A phenylalanine in a loop of the target lies beneath the third helix of the starting design, a 94-residue minibinder. The target is a PLC-beta PH domain-containing protein from Meloidogyne, possibly just one domain of it. No experimental measurements are used, and all structures and binding effects are computational predictions.

Target sequence: MTLKEKDHWSWRHKIGVPDVLLRGDLFDRYDEESSSIDFGCLLRVDEYGFFLVWEARGKEAGVLDLAQLWEARPTGGNIKDLRIVAELEQRAKLTQNVANLDPLDSRIVWLTYGQDLVIVNNLYFVAATSQIAKTWRESINEFFEDL

Starting binder: SMSIEELAEELLEKLSEEYDEEDVEEVREKLEEVVENLDDAPEIARGRLFLAKLYRKVKNPEIKEAINKLMQALASLKPYLEYVEEIRRRRGRR

Backbone model:
């Protein structure tokens, strides 16, 4: 039924990973489980498009199999831990030399992933600008849908 | 617990109850490729992506669960686990 309405499934298509995802960008990653922030993570997708990888200073790389990704939420995120919000906003004020910062919510790339319908996990990556976040949300969702 | 092959057949049986033979056969071909290459971590990862895409296309929860079971079983395979660890080491910086 619904499978007939799709153009095709192709094991043979090696869809190129968009350049923005291959090059990666610097994000501040909020680790919800430990209530901490990894500042300045390099976030990228591998050349085959199987894994999302982030490299934090002094840590092993974080890895998410993109097969577990449900979506990049289409709008910005909403981090509920007010201490974390304050830290992210303080860092932006201290590290960026601009008169006005994009709103924090608009700079968040909020990814949801999991192994089944009951468990929902979050990844929060905070971009330098809302445009970077928007580009990443769109590129991830477009790339995942085209696989 | 069921083998990868048995989980793949269970999924195909459930699909055949709702989808026509052409669609089911296409899935079978992809699953056979994965099953034939269980020692090749890139092929396991590719198979898991295919299954994730299939998961998003189907609506029946029983089919979704069958897909999840197969995906989890594939992720438990030693070649896949070692491949993920190798990525962590190659890209992890201090």

That residue, target Phe50, meets binder Ala45, Arg46 and Leu49. Binder helix 5 covers target Phe51 and Val63, while binder Arg48 and Tyr80 engage target Asp65. Each mutant is compared with the baseline, the best design so far.

R56Y and Q72Y come first. Arg56 hydrogen-bonds to the target's Trp70 backbone and rests on its Phe144; Gln72 grazes target Asp116. Entry against the target: a large predicted regression. In a different pose, Tyr56 meets target Arg44, Val53 and Ala61, and Tyr72 meets target Met1 and Trp9. Losing arginine's reach to the backbone may matter, though either replacement could be responsible.

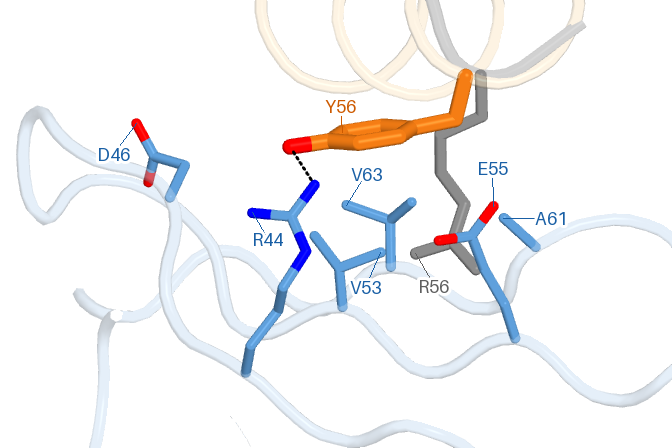
R56Y near target Arg44, Val53 and Ala61, with the old binder overlaid on the new pose (old side chain gray, new orange, target blue). Each close-up shows one of several predicted models, with close polar atoms joined by dashes; the text follows the consensus of the predictions, so the two can differ.

M71E and R93I replace residues that only brush target Ala67 and Glu55, respectively. Predicted verdict: a much impaired binder. Glu71 still brushes Ala67, Ile93 has no stable partner, and binder Arg91 nears the like-charged target Arg44. These small changes hardly explain the loss.

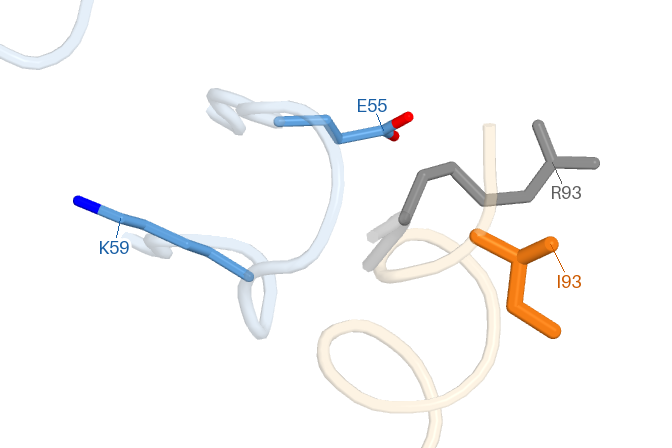
R93I with target Glu55 and Lys59.

In V34L with Y80K, Val34 has no regular partner, while Tyr80 lies on target Phe51 and hydrogen-bonds to Asp65. This mutant is expected to bind worse. Leu34 stays clear, and Lys80 forms a salt bridge with Asp65 and touches target Phe50 and Phe51. The pose shifts, however, costing contacts with target Leu117 and Val63. A flexible lysine may position the helix less well than a ring.

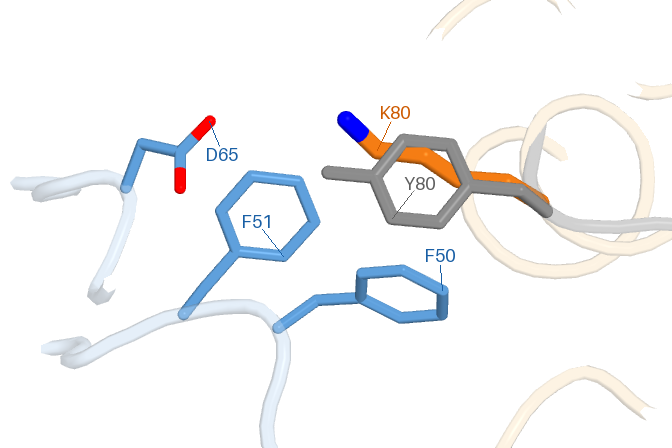
Y80K with target Phe50, Phe51 and Asp65, the old binder overlaid on the new pose.

E26M and Y55I alter Glu26, which has no lasting contact, and Tyr55, which leans on target Leu117. Summary: a neutral change in predicted binding. Met26 finds no partner and Ile55 scarcely reaches Leu117, suggesting that this contact contributes little.

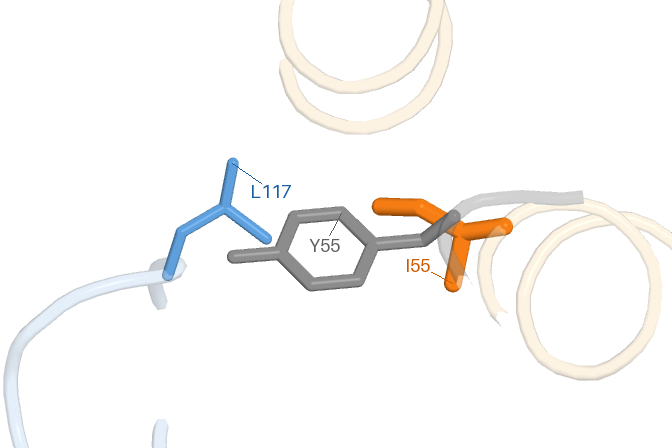
Y55I with target Leu117.

L49T and R91K involve Leu49, nestled against target Phe50, Leu66 and Ala67, and the unengaged Arg91. With both made, the binder is predicted to bind about equally well. Lys91 stays free, and Thr49 touches target Phe50 and Leu147 in a shifted pose. Binder Arg56 loses its bond to target Trp70, perhaps offset by new packing on target Tyr48, Phe51 and Met1.

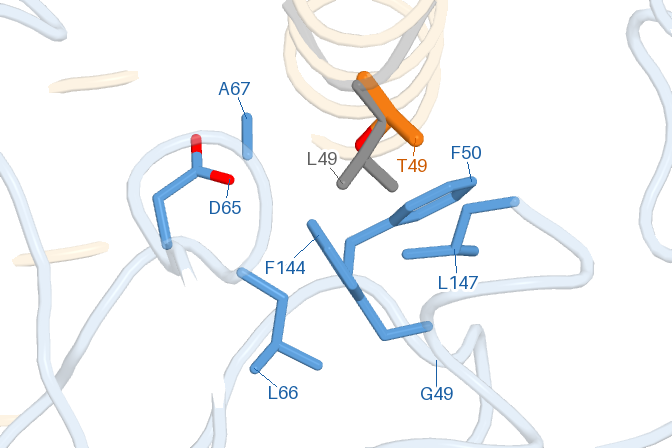
L49T among target Phe50, Leu66, Ala67 and Leu147.

L54F and K57R change two helix 3 residues without stable target contacts. The mutant is expected to bind on par with the baseline. Phe54 reaches target Leu3, and Arg57 skims target Asp7 and Leu147, contacts probably too peripheral to matter.

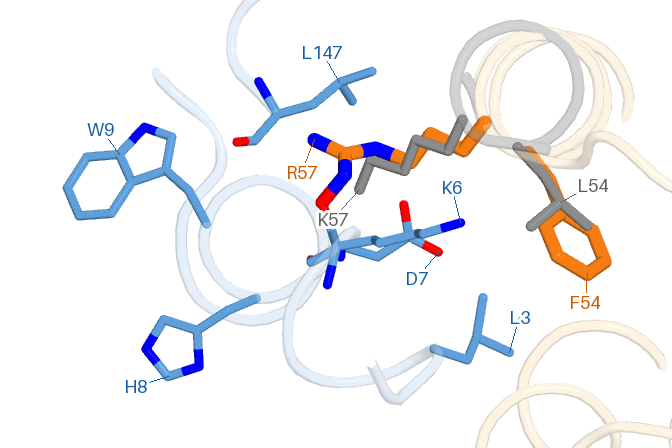
L54F and K57R near target Leu3, Asp7 and Leu147.

For P42V and R46L, Pro42 grazes target Phe50, while Arg46 lies against target Trp11 and Phe50. Entry: no real change in predicted binding. The pose moves, Val42 settles on Phe50, and Leu46 keeps both aromatic partners. Arginine's hydrocarbon stem, which leucine can mimic, seems to be the useful part.

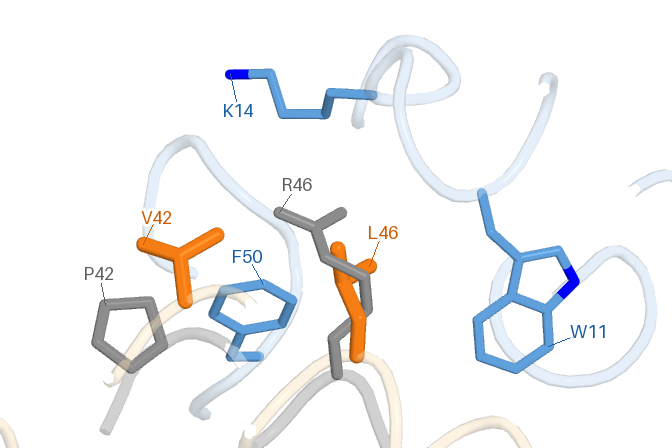
P42V and R46L near target Trp11 and Phe50.

L49I and L81P replace Leu49, on target Phe50, Leu66 and Ala67, and Leu81, which has no steady partner. Computed verdict: an improved binder, and both carry forward. Ile49 keeps those partners and adds target Phe144, while Pro81 stays free. The pose shifts, bringing binder Tyr19 and Asp23 onto target Trp9 and binder Glu26 onto target Trp11. The branched side chain may fit better, or proline may reshape the start of helix 5; the two effects are not separated.

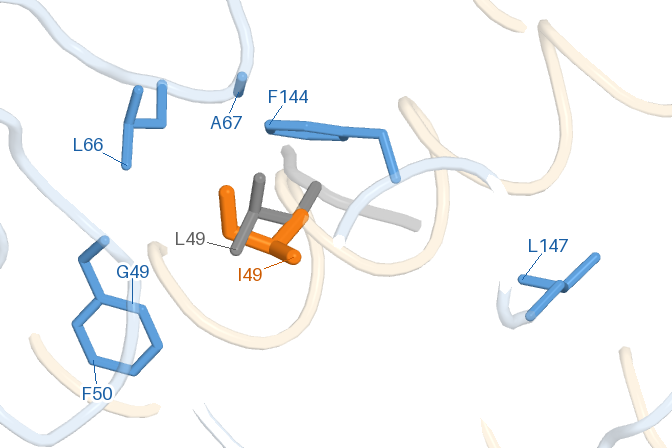
L49I among target Phe50, Leu66, Ala67 and Phe144.

R46Y and Y80G replace Arg46, on target Phe50, and Tyr80, bonded to target Asp65. The model has this mutant binding worse. Tyr46 reaches target Lys14, Ile15, Phe143 and Leu147, but Gly80 has no side chain to offer Asp65. The pose shifts and the recently gained tryptophan contacts disappear, which plausibly outweighs the new packing.

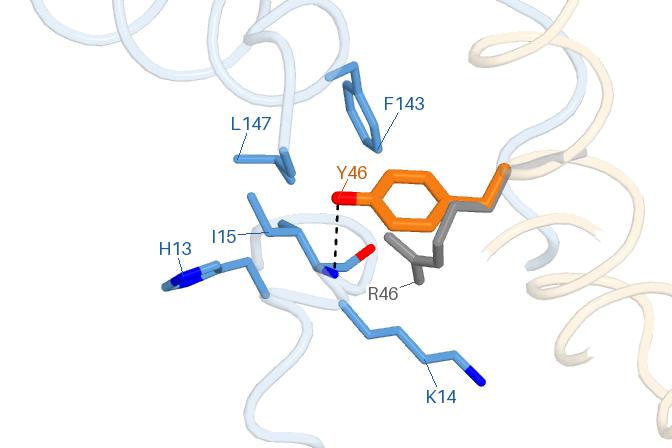
R46Y near target Lys14, Ile15, Phe143 and Leu147, the old binder overlaid on the new pose.

Next are E26A and M71K. Glu26 packs against and hydrogen-bonds to target Trp11 and pairs with target Arg12; Met71 rests on target Ala67. Summary: a predicted improvement, and the new baseline. Ala26 retains only the Trp11 packing, while Lys71 hydrogen-bonds to the Ala67 backbone. Binder Gln72 also gains a bond to the target's Gln115 backbone, and binder Ile49 reaches target Phe143. Lysine's amine suits a backbone carbonyl, a plausible but unisolated source of the gain.

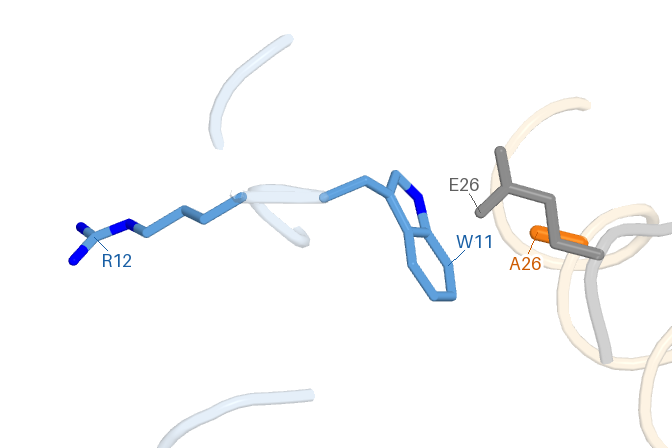
E26A with target Trp11 and Arg12.

P42F and R56L replace Pro42, at the edge of target Phe50, and Arg56, which bonds to the target's Leu69 and Trp70 backbone and lies on its Phe144. With these, the binder is predicted to bind far worse. No reliable pose emerges. Leucine's side chain cannot donate those hydrogen bonds, though a bulky Phe42 could also interfere.

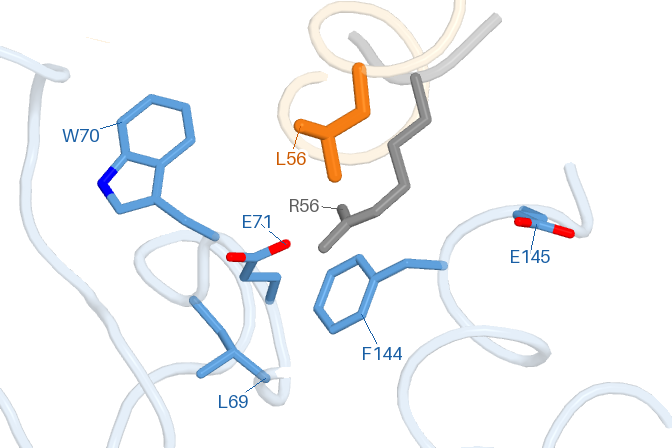
R56L near target Leu69, Trp70 and Phe144.

In D20E with Y83H, Asp20 barely reaches target Glu5, and Tyr83 covers target Phe50 and Phe51. The expectation is much weaker binding than the baseline. The complex cannot be placed with confidence. A smaller, more polar histidine may cover the phenylalanines poorly, but Glu20 is not cleared.

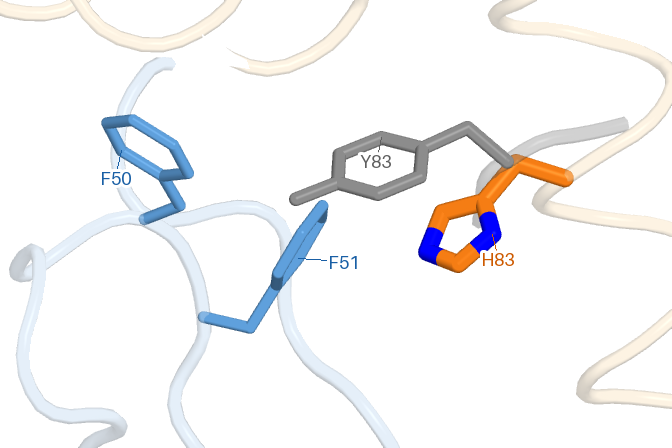
Y83H near target Phe50 and Phe51, the mutant overlaid on the earlier pose.

A26Y and L54F enlarge residues touching target Trp11 and Trp9, respectively. Entry: essentially no predicted change. Tyr26 lies on target Trp11 and Arg12, and Phe54 on target Trp11 and Leu147, while binder Tyr19 leaves Trp9. The added bulk apparently just trades contacts.

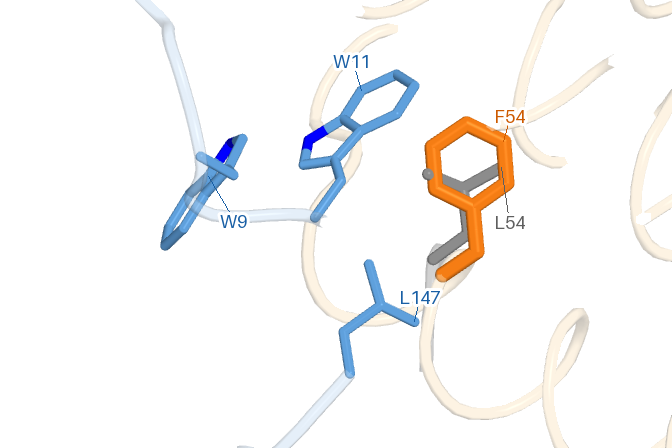
L54F with target Trp9, Trp11 and Leu147.

Y19F and Y55V replace Tyr19, on target Trp9, and Tyr55, on target Trp70 and Leu117. Predicted verdict: an equivalent binder. Phe19 keeps its partner and Val55 loses both, so neither the hydroxyl at 19 nor the ring at 55 appears necessary.

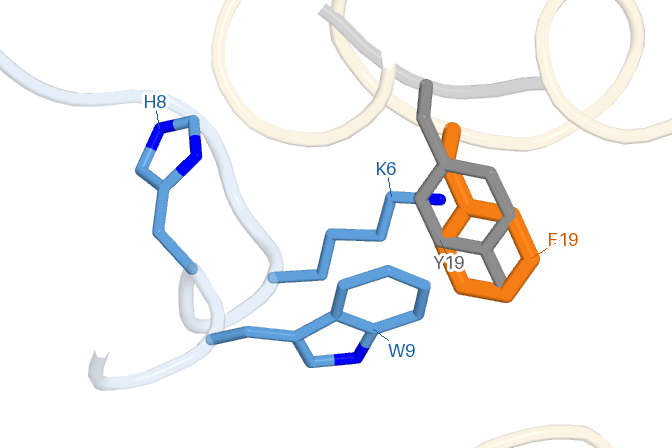
Y19F near target Lys6, His8 and Trp9.

Q72D and I87L alter Gln72, bonded to the target's Gln115 backbone, and Ile87, on target Phe51. This mutant is expected to bind much worse. Asp72 bonds to Gln115 but no longer to its backbone, and Leu87 touches target Phe51 and Val63. The pose shifts, and binder residues 19, 23 and 26 leave the target tryptophans, a likely cost that either replacement could cause.

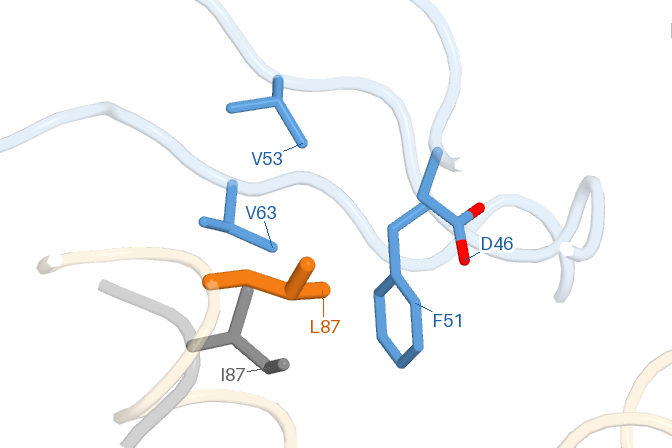
I87L with target Phe51, Val53 and Val63.

A26E and L77S change Ala26, on target Trp11, and Leu77, a loop residue without a steady partner. Summary: a predicted improvement, and both are kept. The restored Glu26 lies on Trp11, Ser77 stays unengaged, and binder Arg93 approaches the like-charged target Arg44. The contacts do not explain the gain, though serine may suit the loop better.

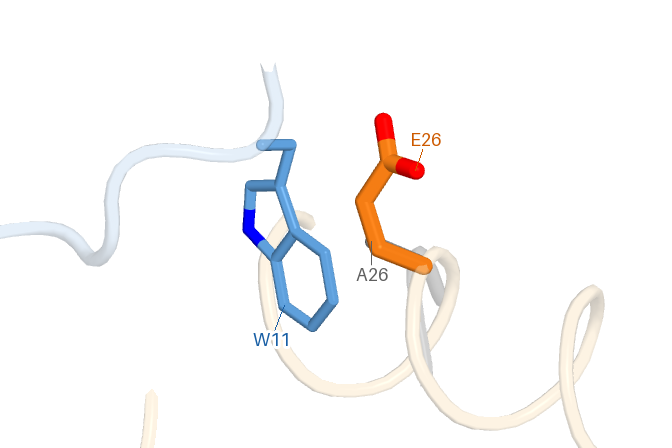
A26E with target Trp11.

A45K and R48F replace Ala45, against target Phe50, and Arg48, which forms a salt bridge with target Asp65 and touches Ala67. With both made, predicted binding is far worse. No trustworthy pose is found. Lysine may crowd Phe50, and phenylalanine cannot balance the charge of Asp65.

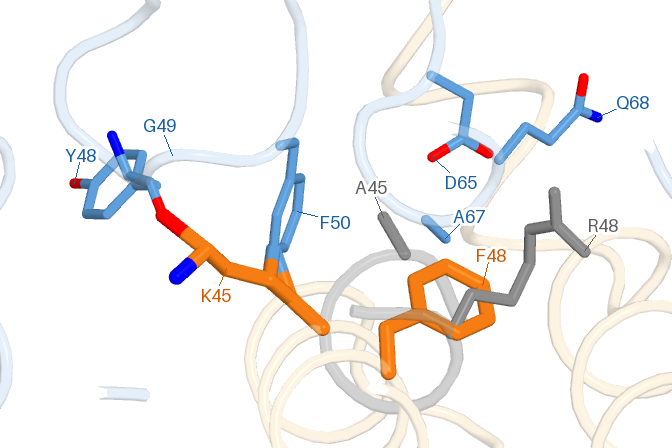
A45K and R48F near target Phe50, Asp65 and Ala67.

The best design carries L49I, M71K, L77S and L81P. It is predicted to bind far better than the start, with a confidently modelled interface.

Final binder: SMSIEELAEELLEKLSEEYDEEDVEEVREKLEEVVENLDDAPEIARGRIFLAKLYRKVKNPEIKEAINKLKQALASSKPYPEYVEEIRRRRGRR

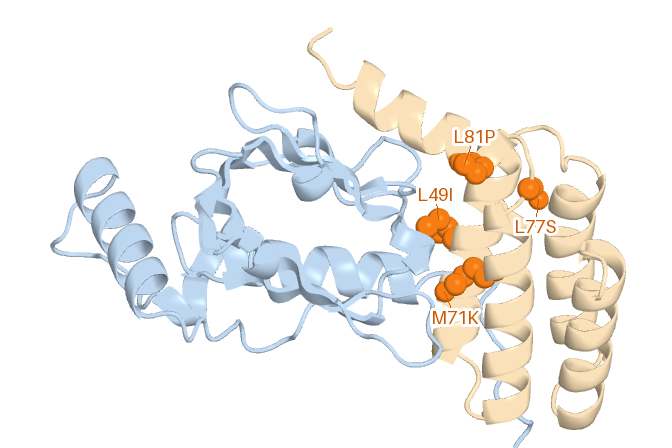
The final complex, target pale blue and binder pale orange, with side chains that differ from the start as orange spheres.

Since all replacements come in pairs, single-position preferences are inferences. The predictions favor hydrophobic cover for the target's aromatic residues: a small binder Ala45 and a branched Ile49 at Phe50, Tyr83 and Ile87 at Phe51, and binder helix 2 against Trp9 and Trp11. Around this they favor hydrogen-bond donors, with binder Arg48 and Tyr80 at target Asp65, and Arg56, Lys71 and Gln72 reaching the target backbone at Leu69 and Trp70, Ala67, and Gln115, respectively.

Binder positions 26, 54 and 55 tolerate variety. The predictions disfavor mutants that put bulk at 45, remove arginine from 48 or 56 or tyrosine from 80 or 83, or pull the binder off the tryptophans. New contacts count for little when the pose gives up established ones.